# Mutating a minibinder against ADP-ribose pyrophosphatase

The target is ADP-ribose pyrophosphatase from Euryarchaeota.

Target sequence: MEICSAGRLTVEKTEITLPDGKKKERVVVHPGGAVAILPVEGDDCYLIRQYRFAIDDYILEAPAGTIDEGEEPHETAYRELIEETGMRAETFVPKGWIYSSPGYTDERIWLYLARGLSPCSDYCMDDDEVIEVVRVPVADLAAMIADERIVDAKTICLICRCLQ

Starting binder: MRALVDAVQRFLDRELIGITEADHERVIRSVERRFGDQAPLGVRFYRAARGRPYALVSLFAPDGTIWMVRGIVRYRRRR

Here is the predicted structure of the unmutated complex.
Amino acid sequence: MEICSAGRLTVEKTEITLPDGKKKERVVVHPGGAVAILPVEGDDCYLIRQYRFAIDDYILEAPAGTIDEGEEPHETAYRELIEETGMRAETFVPKGWIYSSPGYTDERIWLYLARGLSPCSDYCMDDDEVIEVVRVPVADLAAMIADERIVDAKTICLICRCLQ
Amino acid sequence: MRALVDAVQRFLDRELIGITEADHERVIRSVERRFGDQAPLGVRFYRAARGRPYALVSLFAPDGTIWMVRGIVRYRRRR
């Protein structure tokens, strides 16, 4: 039973039957699918510092966004990279997908390595987004994950999948 | 090969209103440069309308790489 919705996000409360036959009440959030992109040029990558309302703080994360109706994930990756960094990329290498938090949501996040970066001259940032693009040496990423300068799960997974 | 270039040409001619000859030629040359004698595993055409309209040609390479070529929509004249 849907108990609320806002835009693409819906919240469902339902009774489920577990594998052992027991019944429990569960809440599931259905946010739709998303992508995350690691843009790399030479020895550097480009992350963003983004304000997250849920934690009331800025965190460092890979460019990411939700898949619009009619888009394939790689098309979303192309668009979101431009929207959040002002850059376009020539190539996208799919790096699979992840669940973000399957304990309460069915969200899947498709992961991409992007190369061949250049400024996008027709880029226009949304008025209500405040995003700082941060250039990070690829060699620094492991240390930044280890010392918790990077704590965003999808970004850590993306780095792991892209920079093996 | 010429079949890939012709398919891209037909997409640009049919699906994009207002693209200039220069942009059209640039997209075609970019496809030719990247996939001249090679055959991609597939091609996808997508017209995006969010923000400024544009066209994407996605060329799927055998190694799993997706090459993205962008054409933008422009008005040719005010009248």

Every structure and every effect on binding described here comes from computation rather than experiment.

## The binder's strands opposite target H74 and Y78

The first variant changes S to Q at position 58 in the binder's second strand, plus I to S at position 66 and M to R at position 68 in its third. It is predicted to impair binding severely. Originally, all three residues touch target H74, with S58 donating or accepting a hydrogen bond, while I66 also meets target P94 and M68 meets target Y78 and F92. The variant cannot be placed reliably, so its contacts are unknown, but polar and charged replacements plausibly suit these ring surfaces poorly.

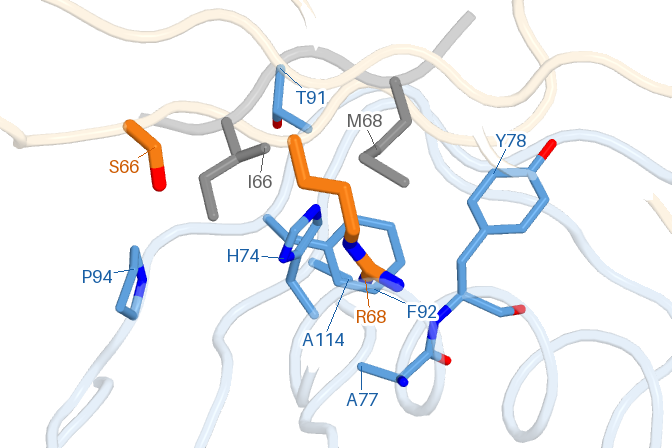
M to R at position 68 and I to S at position 66, overlaid on the earlier pose near target H74, Y78 and F92, with old side chains gray, new ones orange and target residues blue. Dashes in these pictures mark polar contacts in a single prediction; the text goes by what most predictions agree on, which may be fewer bonds.

Next come Y to R at position 46, S to T at position 58 and M to F at position 68. These too are predicted to impair binding greatly. In the starting binder, Y46 on the first strand lies against target E71 and E75. Arginine could complement those acids, yet no dependable complex emerges. The stiffer ring at 68 or the extra methyl at 58 may be hard to fit.

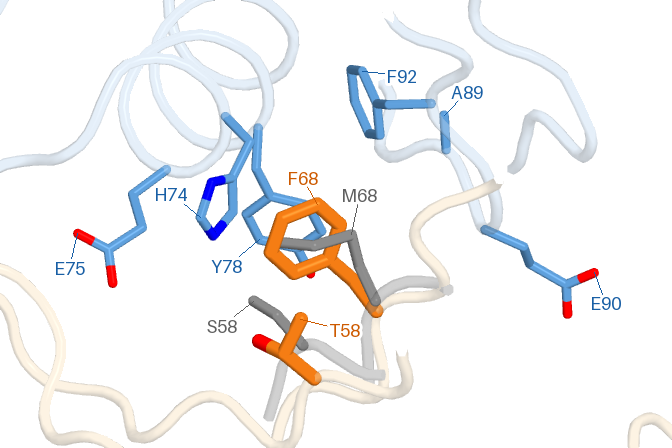
M to F at position 68 and S to T at position 58, with target H74, Y78 and F92.

Combining R to K at position 34, Y to N at position 54 and I to V at position 66 is predicted to impair binding sharply. Beforehand, R34 in the binder's second helix forms a salt bridge with target E90, and Y54 in the second strand rests against target Y78. All three replacements are smaller and may fall short of their partners, though the new pose is too uncertain to tell.

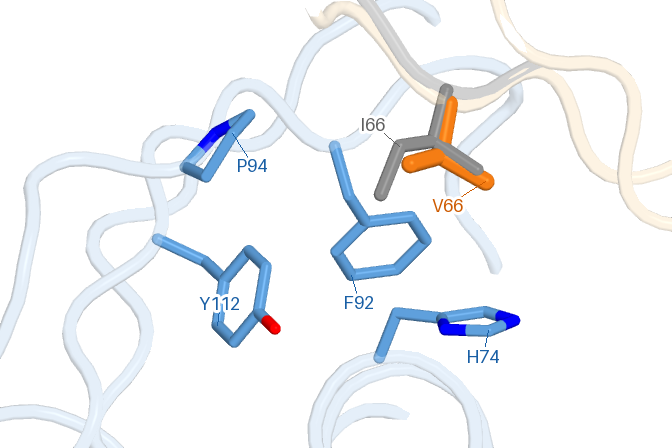
I to V at position 66, with target H74, F92 and P94.

## Side chains facing target D122, E75 and T91

Changing I to V at position 72, in the third strand, is predicted to leave binding about the same. Both side chains only graze target D122, so the missing carbon apparently contributes little. The starting binder remains the best design so far.

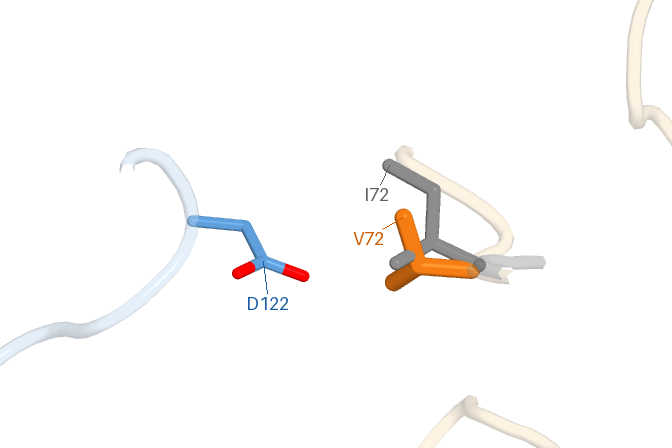
I to V at position 72, beside target D122.

A single mutation in the second strand, L to Y at position 56, is predicted to improve binding substantially. Tyrosine touches target E75 and Y78 just as leucine does, but the binder shifts. R2 in its first helix takes over from R34 in the salt bridge to target E90. Binder Y46 gains contact with target R79 and leaves E71, while binder R44 leaves target E72. The benefit may come from this repositioning more than from the ring itself. This becomes the best design so far.

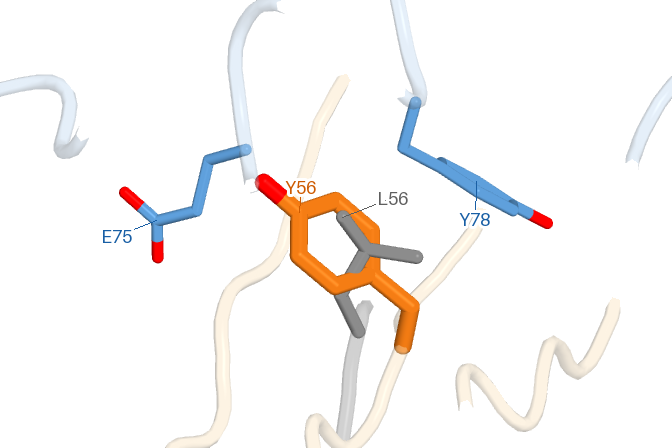
L to Y at position 56, with target E75 and Y78.

On that background, T to V at position 65 has essentially no predicted effect on binding. This third-strand residue touches target T91 and V93 either way. Valine keeps threonine's branched shape while exchanging a hydroxyl for a methyl, which suggests that the hydroxyl is dispensable. The variant is set aside.

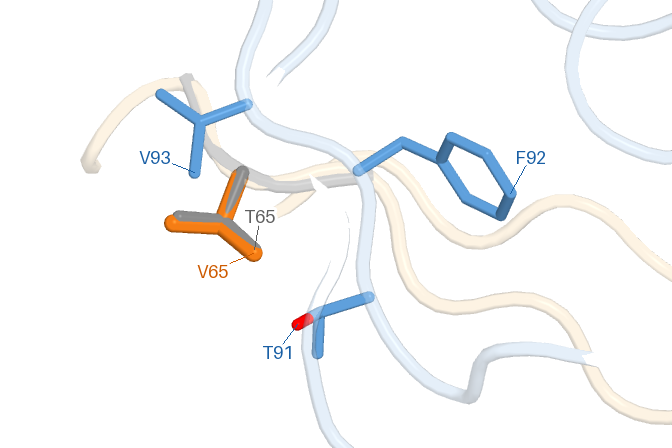
T to V at position 65, with target T91, F92 and V93.

Together, S to T at position 58, I to A at position 66 and R to D at position 70 are predicted to impair binding heavily. R70, on the binder's third strand, normally leans on target Y78 and pairs with target D122, despite the positive charge of target R88 nearby. There is no trustworthy new pose, but aspartate could repel D122, and alanine would cover less of target H74 and P94.

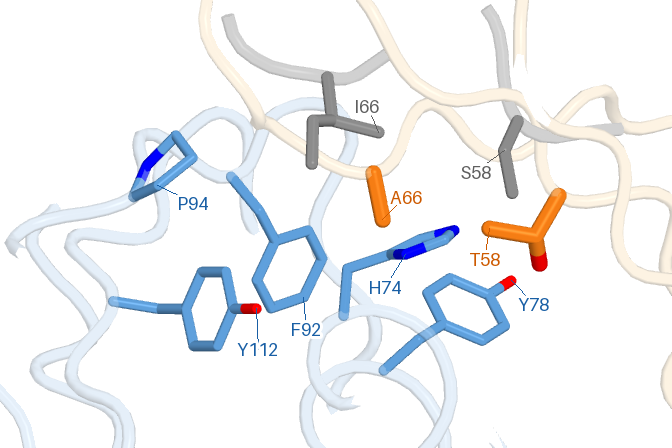
I to A at position 66 and S to T at position 58, overlaid on the earlier pose near target H74, F92 and P94.

The next variant changes Y to L at position 56, T to V at position 65 and I to L at position 72. It is predicted to improve binding, and all three mutations are carried forward. Positions 56 and 65 keep their partners, while L72 makes fuller contact with target D122 than isoleucine did. Binder R44 and Y46 both gain contact with target E71, Y46 adding a hydrogen bond.

Leucine's different branching at 72 is a plausible contributor, since the valine at 65 was neutral alone, but no variant isolates it. With the original leucine restored at 56, tyrosine there is evidently not required in this combination.

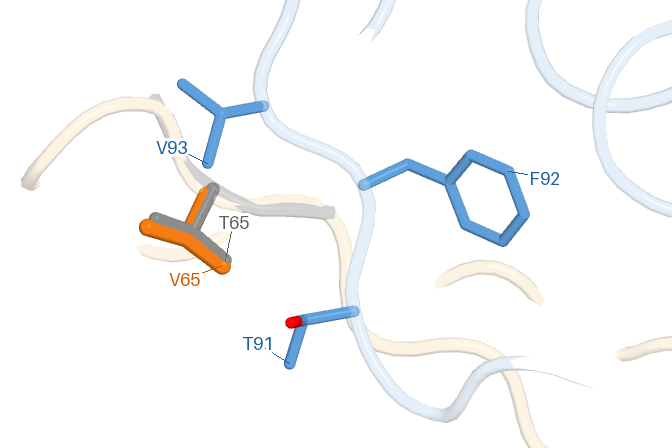
T to V at position 65, against target T91, F92 and V93.

## The target's helix and neighboring acidic loops

With R to S at position 44, Y to F at position 46 and A to P at position 61, binding is predicted to be badly impaired. In the best design so far, R44 on the first strand forms a salt bridge with target E75 and a hydrogen bond to the backbone of target G70. Binder Y46 hydrogen-bonds to target E71 and the backbone of E75.

The variant has no reliable placement. Removing the charge and the tyrosine hydroxyl could dismantle this network, and proline could distort the second strand even though binder A61 has no consistent target partner.

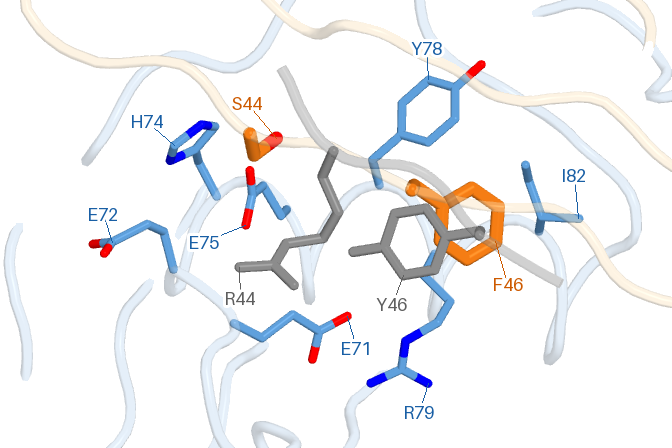
Y to F at position 46 and R to S at position 44, overlaid on the earlier pose near target E71, E75 and R79.

Changing Y to E at position 54, W to H at position 67 and R to P at position 70 is predicted to impair binding strongly. Binder E54 loses the contact with target Y78. On the third strand, H67 reaches target T91 alone, whereas tryptophan also covered E90. Binder P70 only brushes target Y78 and R88, and the salt bridge to D122 is gone, as is the one between binder R2 and target E90. Uncovering Y78 probably matters, but the mutations cannot be weighed separately.

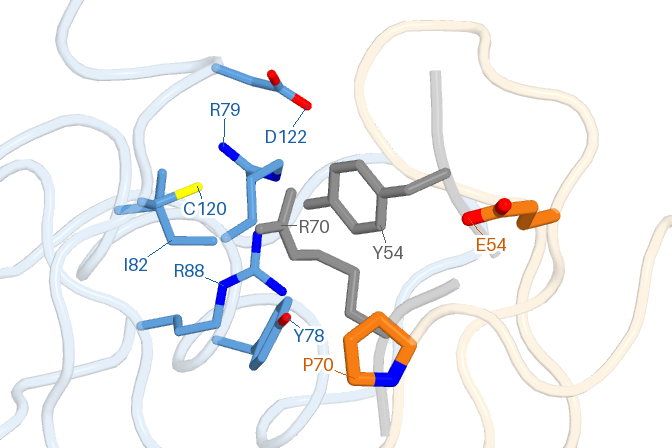
R to P at position 70 and Y to E at position 54, with target Y78, R88 and D122.

By itself, L to P at position 72 is predicted to impair binding severely. Steady contact with target D122 disappears, and the effects spread: binder R44 trades target G70 and E71 for E72, and binder R34 replaces R2 opposite target E90. Isoleucine and valine were tolerated here earlier with little contact, so the damage may also reflect proline's constrained backbone and missing amide hydrogen, both awkward in a strand.

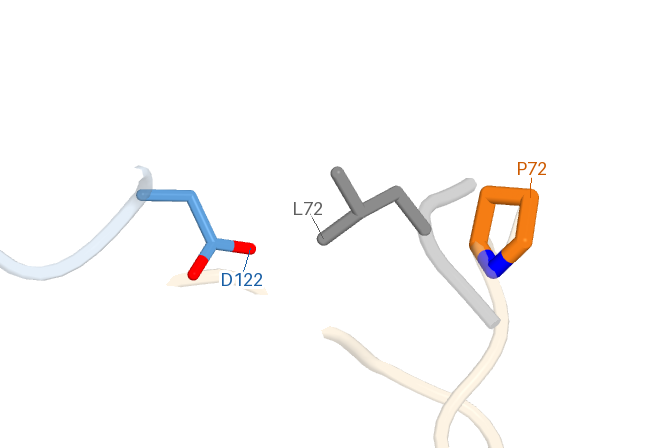
L to P at position 72, near target D122.

Another single mutation, Y to W at position 54, is predicted to impair binding greatly. Tyrosine sits against target Y78, whereas the tryptophan variant yields no credible pose. Its larger ring may not fit. Asparagine and glutamate also appeared here in poor variants, alongside other mutations, which is consistent with a preference for tyrosine's size and shape.

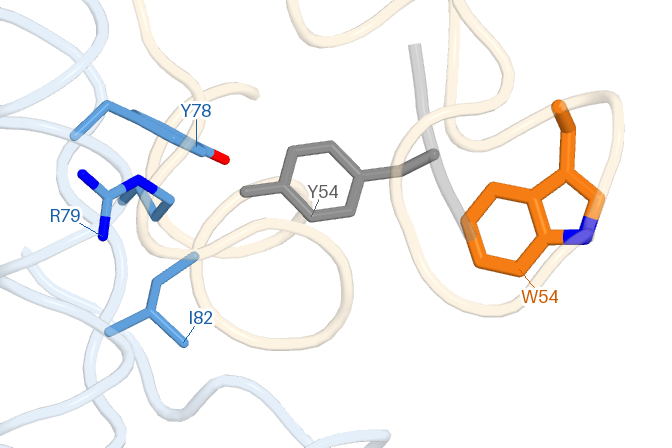
Y to W at position 54, overlaid on the earlier pose near target Y78, R79 and I82.

## The strand pairing along target E90 to P94

Mutating E to D at position 21, Y to R at position 46 and M to F at position 68 is predicted to impair binding sharply. Binder E21, in the second helix, has no lasting target contact. Likelier causes are the loss of Y46's hydrogen bonds or of the flexible methionine among target H74, Y78 and F92. The new arrangement is uncertain, and because these two mutations also came together before, their effects remain entangled.

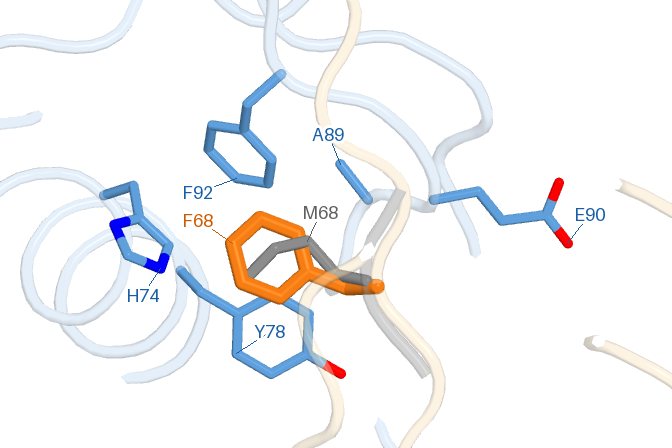
M to F at position 68, with target H74, Y78 and F92.

A related variant carries E to D at position 21, W to Y at position 67 and M to R at position 68. Again, binding is predicted to be greatly impaired, and no clear pose results. Tyrosine offers target E90 and T91 less surface than tryptophan, while arginine brings charge into methionine's aromatic surroundings. A poor fit could also strain the backbone hydrogen bond between binder position 68 and target E90.

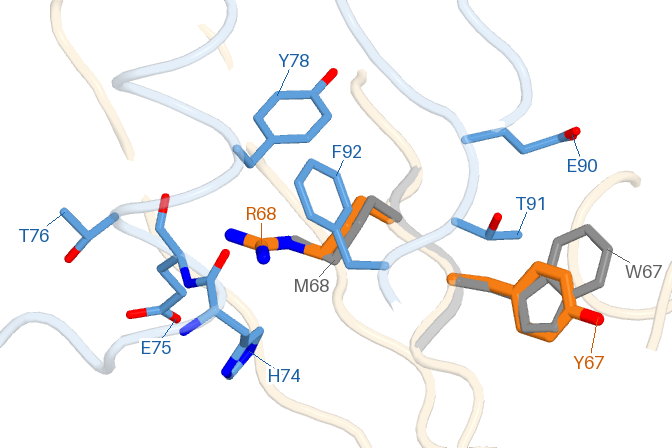
M to R at position 68 and W to Y at position 67, overlaid on the earlier pose near target Y78, E90, T91 and F92.

Three third-strand mutations, G to M at position 64, I to Y at position 66 and W to T at position 67, are predicted to impair binding heavily. Before the change, binder G64 skims target F92 and P94, and the backbone of binder I66 hydrogen-bonds to that of F92. Added bulk at 64 and 66 might hold the strands apart, while threonine removes a broad ring, though the model is too uncertain to show this.

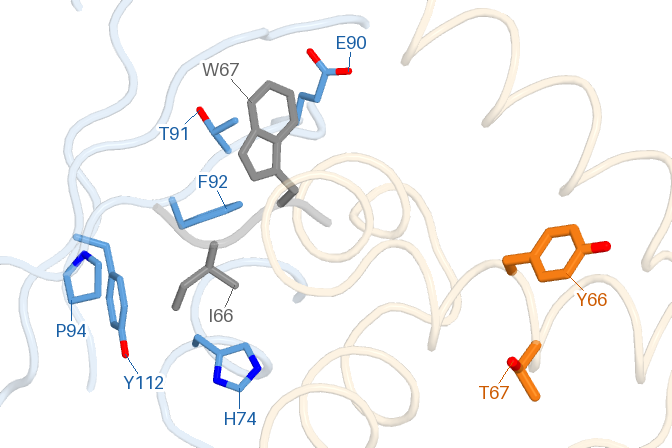
I to Y at position 66 and W to T at position 67, overlaid on the earlier pose near target H74, T91 and P94.

Made alone, G to L at position 64 is predicted to impair binding severely, leaving no dependable pose. Glycine's faint contacts do not explain so large an effect. The binder may need a backbone shape here that glycine adopts more easily than leucine or methionine.

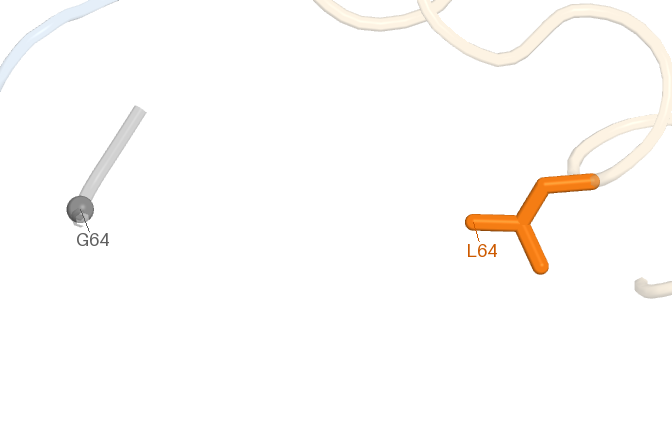
G to L at position 64, overlaid on the earlier pose, with no target residue close enough to draw.

The combination of R to K at position 44, I to G at position 66 and L to G at position 72 is predicted to impair binding strongly. Its contacts cannot be assigned reliably. Lysine keeps the charge but may not engage target G70 and E75 together as arginine does. The glycines remove side chains facing target H74, P94 and D122, and may loosen the third strand.

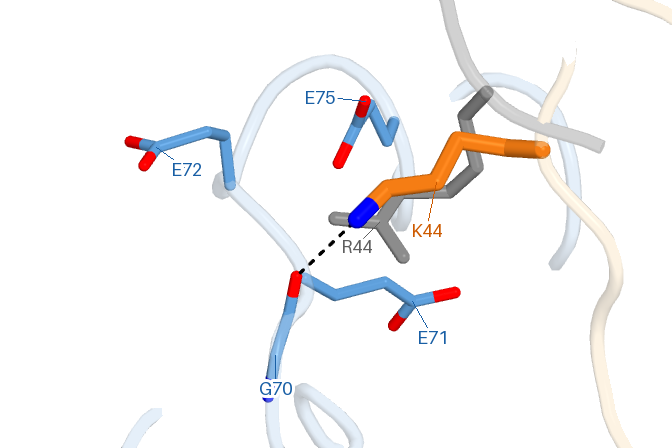
R to K at position 44, with target G70, E71, E72 and E75.

## The whole interface

The best design overall differs from the start by T to V at position 65 and I to L at position 72. Together these are predicted to improve binding greatly over the starting binder, with a confidently modelled interface.

Final binder: MRALVDAVQRFLDRELIGITEADHERVIRSVERRFGDQAPLGVRFYRAARGRPYALVSLFAPDGVIWMVRGLVRYRRRR

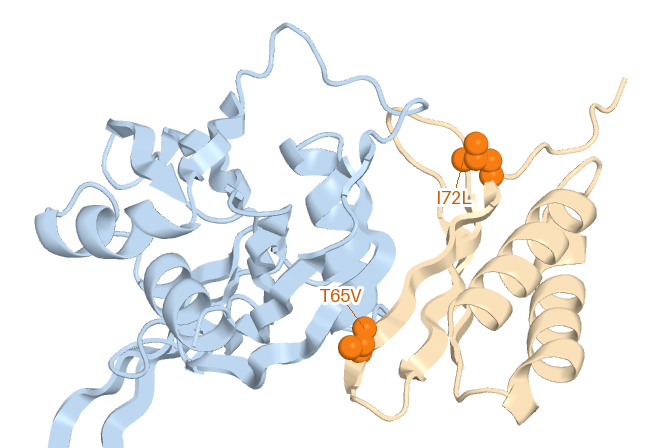
The final complex, with the target pale blue, the binder pale orange and side chains that differ from the start as orange spheres.

The predictions favor a binder strand whose backbone pairs with target E90 and F92, with I66 and M68 supplying nonpolar, nonaromatic side chains to the target's rings. Around them, binder S58 and F60 meet target H74, W67 covers E90 and T91, and Y54 meets Y78. Position 56 accepts leucine or tyrosine depending on context, and 65 accepts threonine or valine.

Toward the edges, the favored design complements the target's acids: binder R44 and Y46 engage E71 and E75, R2 pairs with E90, and the loop residue R50 pairs with D126. Target D122 receives a salt bridge from binder R70 and close contact from L72.

The clearest changes to avoid, each predicted to be harmful alone, are tryptophan at 54, leucine at 64 and proline at 72. More tentatively, since those mutations came in groups, the predictions favor keeping the nonpolar fit at 66 to 68 and the charged and hydrogen-bonding groups at 44, 46 and 70.